# A helical minibinder against a Prochlorococcus DUF2555 protein

The starting design is a 94-residue minibinder that lays its first two helices against a DUF2555 domain-containing protein from Prochlorococcus. Nothing here is measured: all structures and effects on binding are computed predictions.

Target sequence: MKFISENQISAELVNSFDEEMTIELAKRLEEDNYNTPFDGLKDWHLLRALAINRPELTTNYIHLLDQEPFDEN

Starting binder: QRARRRSAESRRINALIKRYARKQYLLLLRARRRTGDPEFLEALDIRTEYFAEVLLKVDSEEELKRRIAIYDRALFEFFKENGLEEIYRRFKRQ

Computed backbone of the complex, before any changes:
Amino acid sequence: MKFISENQISAELVNSFDEEMTIELAKRLEEDNYNTPFDGLKDWHLLRALAINRPELTTNYIHLLDQEPFDEN
Amino acid sequence: QRARRRSAESRRINALIKRYARKQYLLLLRARRRTGDPEFLEALDIRTEYFAEVLLKVDSEEELKRRIAIYDRALFEFFKENGLEEIYRRFKRQ
């Protein structure tokens, strides 16, 4: 299960994050210099998991997450 | 001129793919929470991986939208065949 399993985010990983790691994660997402539009998916999922479970770390980075669950094309 | 137009369209295509991939990932997470059927989840992952490769080769917004519409219909039927239709319908309404 490559797509799901390669993007799994463990509680251990989330709990290991500090402010500096979060800054670097957010910087990668902001710069969006990934080789394909899929290569940033793990970083995005991780920031989302941090916003849910460690909101104190992500206060300044909420703009990097999709805000609306109902984005219509 | 042509290169400039292609670059702008390519950026637009990539933005749309990124947004679609994020939504699809959330659907996959919902499916995994609602079913423990390993054959379904493996088939779903294979379908998702294949479609990701298809999307990376698309070179126009029109073709991207067409491919997404076809895939979404097939994905709906796949969920329905596996008794998970309501999961798909609830997700699409969000």

Binder Ile17, Ala21, Ala52, Leu55 and Leu56 gather around target Phe38. Helix 1 continues past target Trp44 and His45, while helix 2 meets the target's N-terminal loop. Binder Lys18 and Arg22 form salt bridges with target Asp32 and Asp66, respectively. Each change is made to the baseline, the best design so far.

## The rim of the interface

E49D shortens binder Glu49, which only grazes target Lys2 from helix 2. Computed binding is essentially unaltered, and the baseline stays. Asp49 meets target Met1 in a shifted pose, while binder Asp45 loses its hydrogen bonds to the target backbone. Gains and losses may roughly cancel.

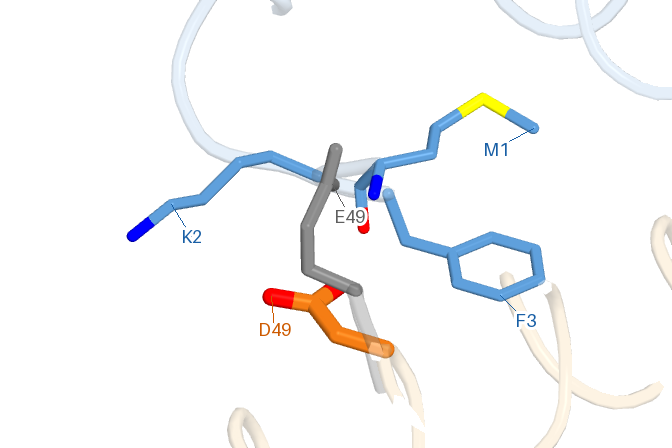
E49D, with the old side chain in gray, the new in orange, and target Met1, Lys2 and Phe3 in blue. The close-ups each come from a single predicted structure, whose polar contacts are dashed; the text follows the consensus of the predictions, so the two can differ.

R19H replaces binder Arg19, a helix 1 residue with no consistent target partner. Carrying it, the binder is predicted to bind much like the baseline, so arginine stays. His19 rests against target Pro69, apparently too peripheral a contact to matter.

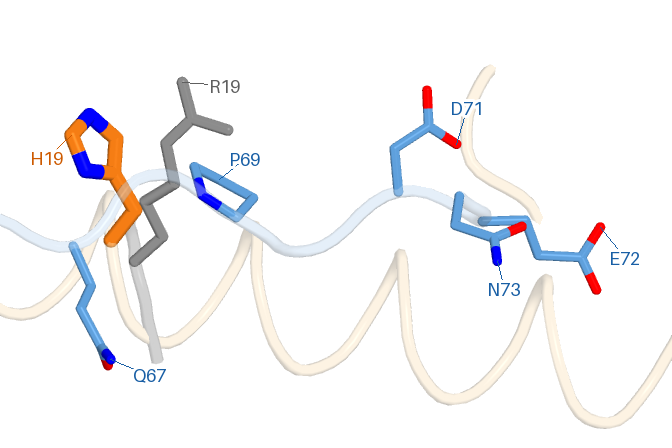
R19H near target Gln67, Pro69 and Glu72.

R32W puts an indole in place of binder Arg32, which brushes target Ile4 and Gln8 from late in helix 1. The predicted direction for binding is steeply downward, and the change is dropped. No reliable pose emerges, so contacts cannot explain the loss, though a rigid ring may suit this spot less than a flexible, charged chain.

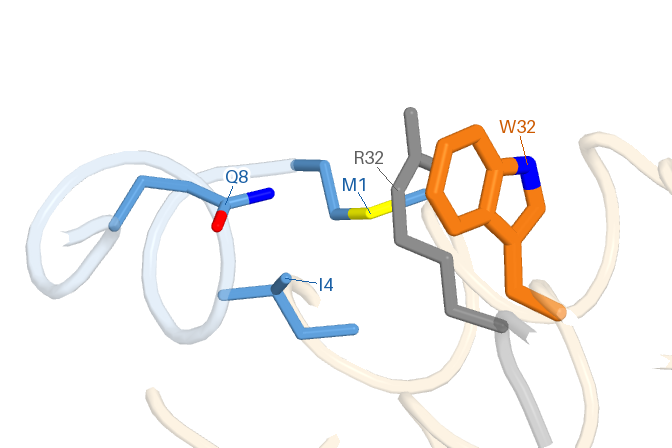
R32W laid onto the earlier design's pose, with target Met1, Ile4 and Gln8.

## The loop around target Pro37

N14W enlarges binder Asn14, which sits on helix 1 against target Pro37. Computed binding is much tighter, and this design becomes the baseline. Trp14 lies along target Asp32, Tyr34, Asn35, Thr36 and Pro37, and hydrogen-bonds to Asp32. The indole probably works by covering loop surface that asparagine cannot reach while offering its NH to the acidic residue.

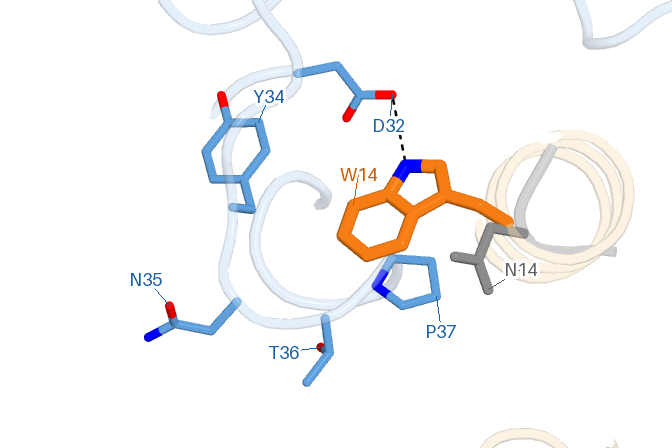
N14W with target Asp32, Tyr34, Asn35, Thr36 and Pro37.

## Beside the target's N-terminal loop

D45H alters binder Asp45 on helix 2, which touches target Lys2 and Ile4 and hydrogen-bonds to the backbone of Phe3 and Ile4. With histidine, the binder is severely impaired in predicted binding, so aspartate stays. His45 keeps only the interactions with Ile4, the pose moves, and binder Tyr25 leaves target Asn7. A compact carboxylate is probably better at gathering neighbouring backbone NH groups.

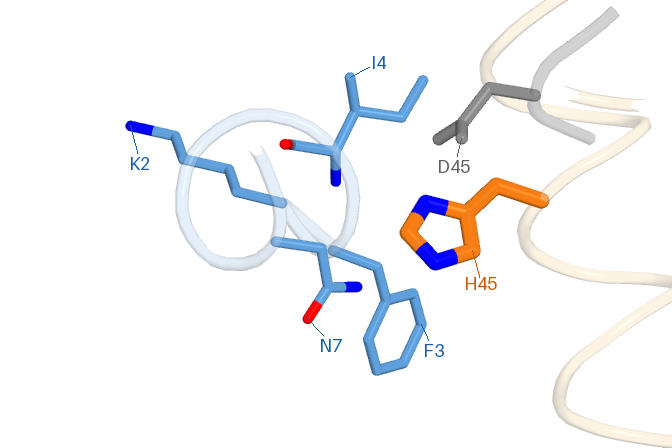
D45H with target Lys2, Phe3, Ile4 and Asn7.

L29I moves the branch point of binder Leu29, which has no lasting target contact from helix 1. Predicted binding goes neither clearly up nor down, and the baseline holds. Ile29 skims target Ile4, His45 and Asn73, apparently adding little. Binder Tyr25 and Asp45 lose some hydrogen bonding to the target backbone without evident cost.

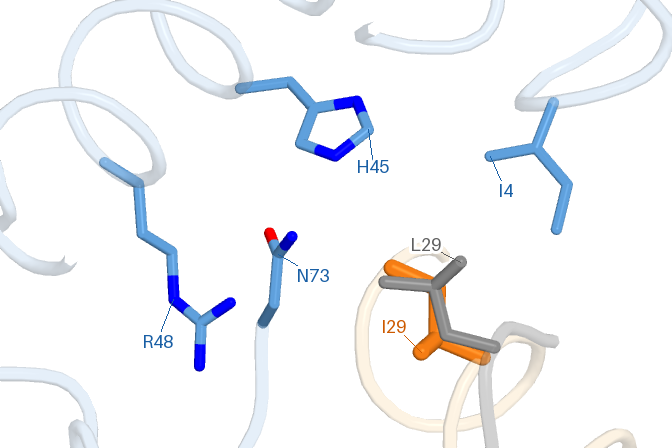
L29I near target Ile4, His45, Arg48 and Asn73.

## Outside the contact surface

A15R adds length and charge at binder Ala15, next to Trp14 but without a stable target contact. Computed binding is about the same, and the change is not kept. Arg15 finds no regular partner either, so adjoining an interface residue seems insufficient.

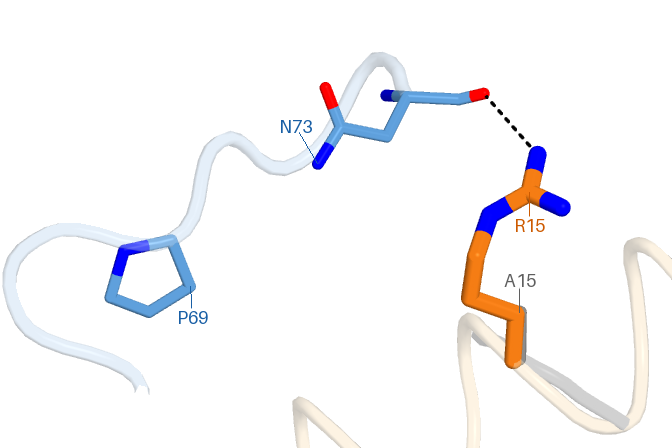
A15R with target Pro69 and Asn73.

Q1S replaces Gln1, in the loop that begins the binder, away from the target. The resulting design is practically unchanged in predicted binding and is set aside. Ser1 likewise stays clear of the target.

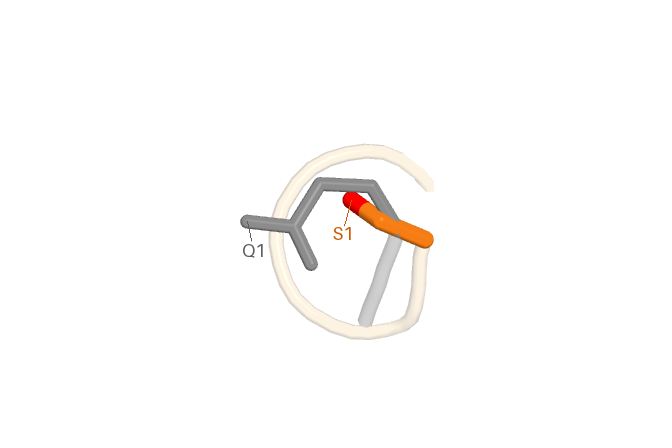
Q1S, with no target residue near enough to draw.

E61R reverses the charge of binder Glu61 on helix 3, which does not engage the target. The prediction shows no real movement in binding, and glutamate remains. Arg61 makes no persistent contact, so its charge probably faces mostly solvent.

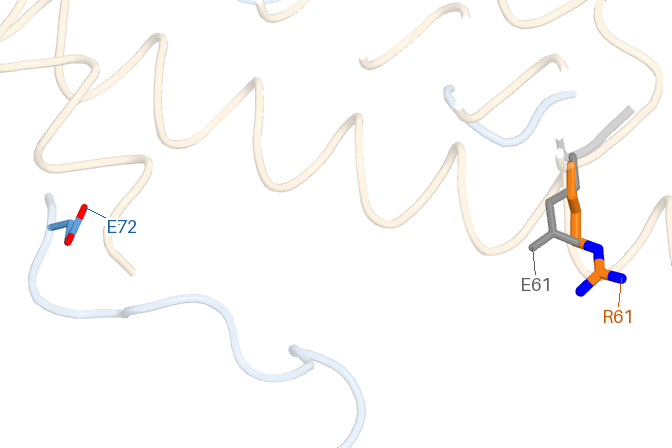
E61R with target Glu72.

## The hydrophobic face and its borders

L56R introduces charge at binder Leu56, which leans on target Pro37 and Phe38 from helix 2. Computed binding is weaker, so leucine stays. Arg56 retains Phe38 but loses Pro37. A branched hydrocarbon probably fits these nonpolar rings better than a side chain whose tip needs water.

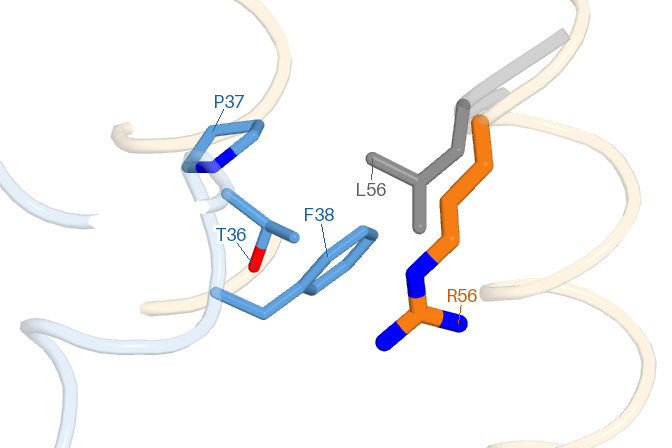
L56R with target Thr36, Pro37 and Phe38.

R22Y replaces binder Arg22 on helix 1, which lies against target Trp44. Carrying tyrosine, the binder is predicted to bind far more weakly, and the change is dropped. Tyr22 actually touches more of the target, reaching Gly40 and Leu41 as well as Trp44. The likely cost is the positive charge, which suits an indole face and paired with target Asp66 in the starting design.

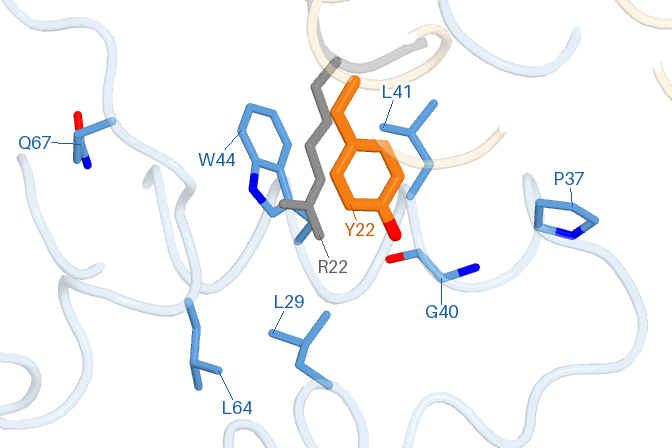
R22Y with target Gly40, Leu41, Trp44 and Leu64.

R22K keeps a positive charge where that same arginine meets target Trp44. Predicted binding moves down, though less than with tyrosine, and Arg22 stays. Lys22 still touches Trp44, but binder Leu26 loses target Arg48. Together, these designs suggest that charge helps and that arginine's flat guanidinium adds something an amine cannot.

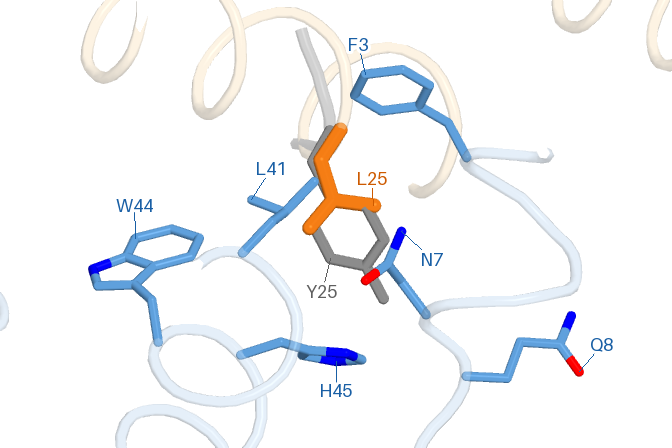
R22K with target Leu41, Trp44, Gln67 and Glu68.

Y25L changes binder Tyr25 on helix 1, which contacts target Asn7, Leu41 and His45 and hydrogen-bonds to His45 and the Asn7 backbone. Computed binding is much weaker, leaving the baseline in place. There is no dependable pose to inspect. Leucine may put branched bulk here without the polar interactions that help accommodate tyrosine.

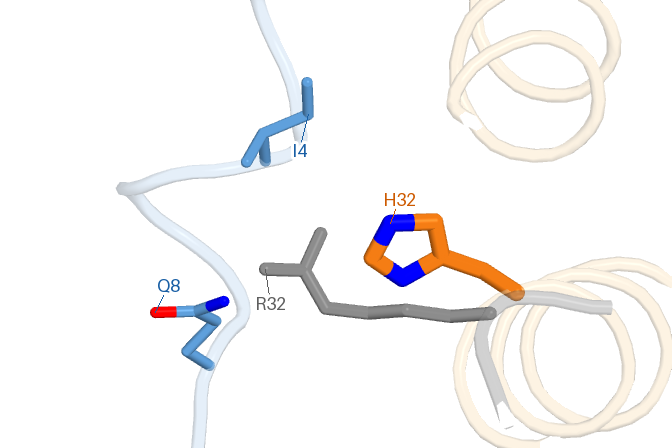
Y25L laid onto the earlier design's pose, with target Asn7, Leu41 and His45.

R32H shortens binder Arg32, which in this baseline rests on target Ile4. With histidine, the binder is impaired in predicted binding, so arginine remains. His32 has no settled contact, the pose shifts, and binder Leu28 loses target Phe3 and Ile4. Since tryptophan also fares poorly, arginine's flexible reach or its charge may help seat this end of the helix.

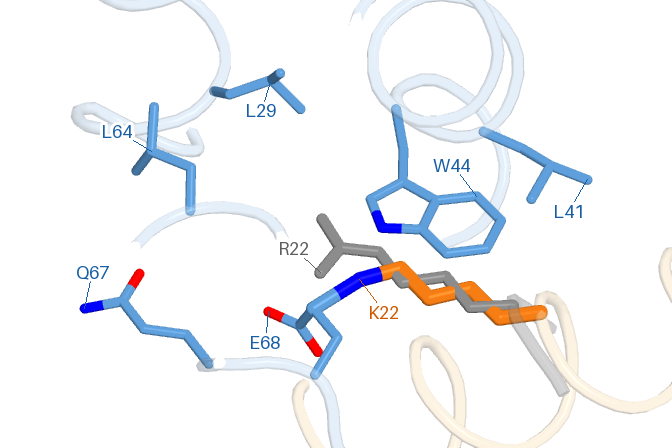
R32H with target Ile4 and Gln8.

Y25G removes the side chain with which binder Tyr25 reaches target Asn7, Leu41 and His45. The predicted direction for binding is upward, and this design becomes the baseline. Gly25 only grazes target Ile4 and His45, but the pose adjusts: binder Ala21 and Arg22 gain target Leu41, and binder Leu28 gains target Ser5. Emptying the position probably allows a different seating that leucine would obstruct. Lost tyrosine hydrogen bonds alone therefore cannot explain the leucine result.

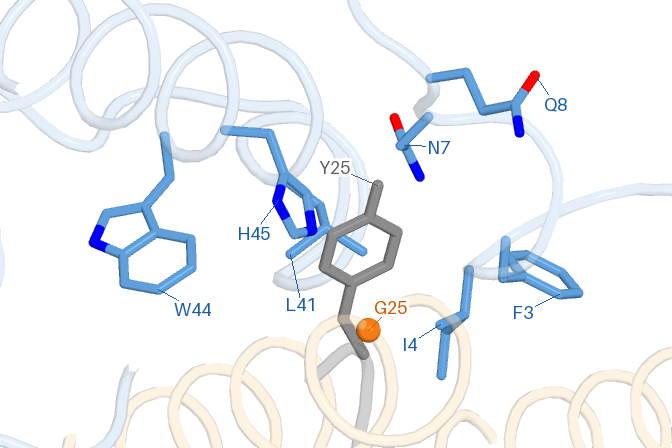
Y25G with target Ile4, Asn7, Leu41 and His45.

A52F enlarges binder Ala52 on helix 2, nestled among target Phe3, Ile4 and Phe38. Computed binding is weaker, and alanine stays. Phe52 keeps the aromatic neighbours but loses Ile4, and in the shifted pose binder Trp14 loses target Tyr34. The site seems already well filled, so a ring likely displaces its surroundings.

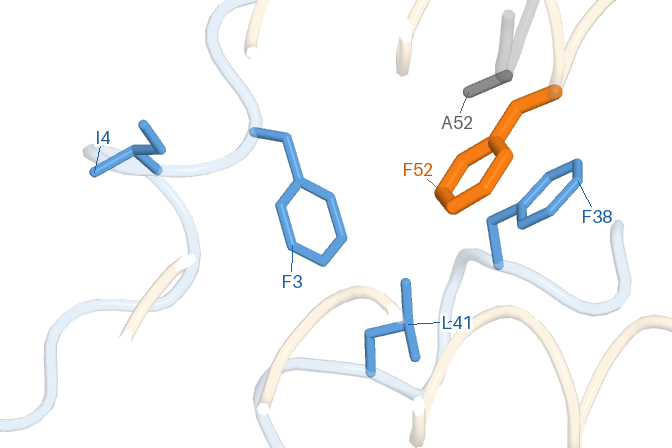
A52F with target Phe3, Ile4, Phe38 and Leu41.

## The whole interface

The best design carries N14W+Y25G and is predicted to bind far better than the start, with a confidently modelled interface.

Final binder: QRARRRSAESRRIWALIKRYARKQGLLLLRARRRTGDPEFLEALDIRTEYFAEVLLKVDSEEELKRRIAIYDRALFEFFKENGLEEIYRRFKRQ

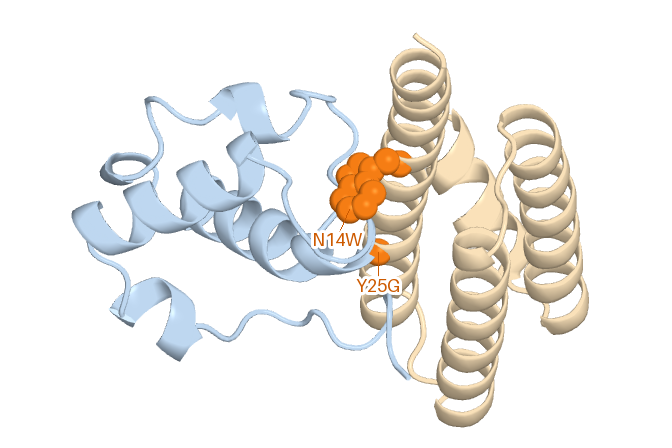
The final complex, with the target in pale blue, the binder in pale orange and the N14W+Y25G changes as orange spheres.

On binder helix 1, the predictions favor a broad, hydrogen-bonding tryptophan at position 14 for the target's Pro37 loop, arginine at 22 beside target Trp44 and Asp66, and arginine at 32 by the target's N-terminal loop. At 25 they prefer glycine to tyrosine, and either to leucine.

On binder helix 2, they favor a small alanine at 52 and a nonpolar leucine at 56 around target Phe38. Carboxylates appear to suit the target's N-terminal backbone: aspartate is preferred to histidine at 45 in the earlier pose, and binder Glu49 hydrogen-bonds to that backbone in the final one.

The predictions discourage rings at binder positions 22, 32, 45 and 52 and arginine at 56, and show little to gain from the changes tried outside the contact surface.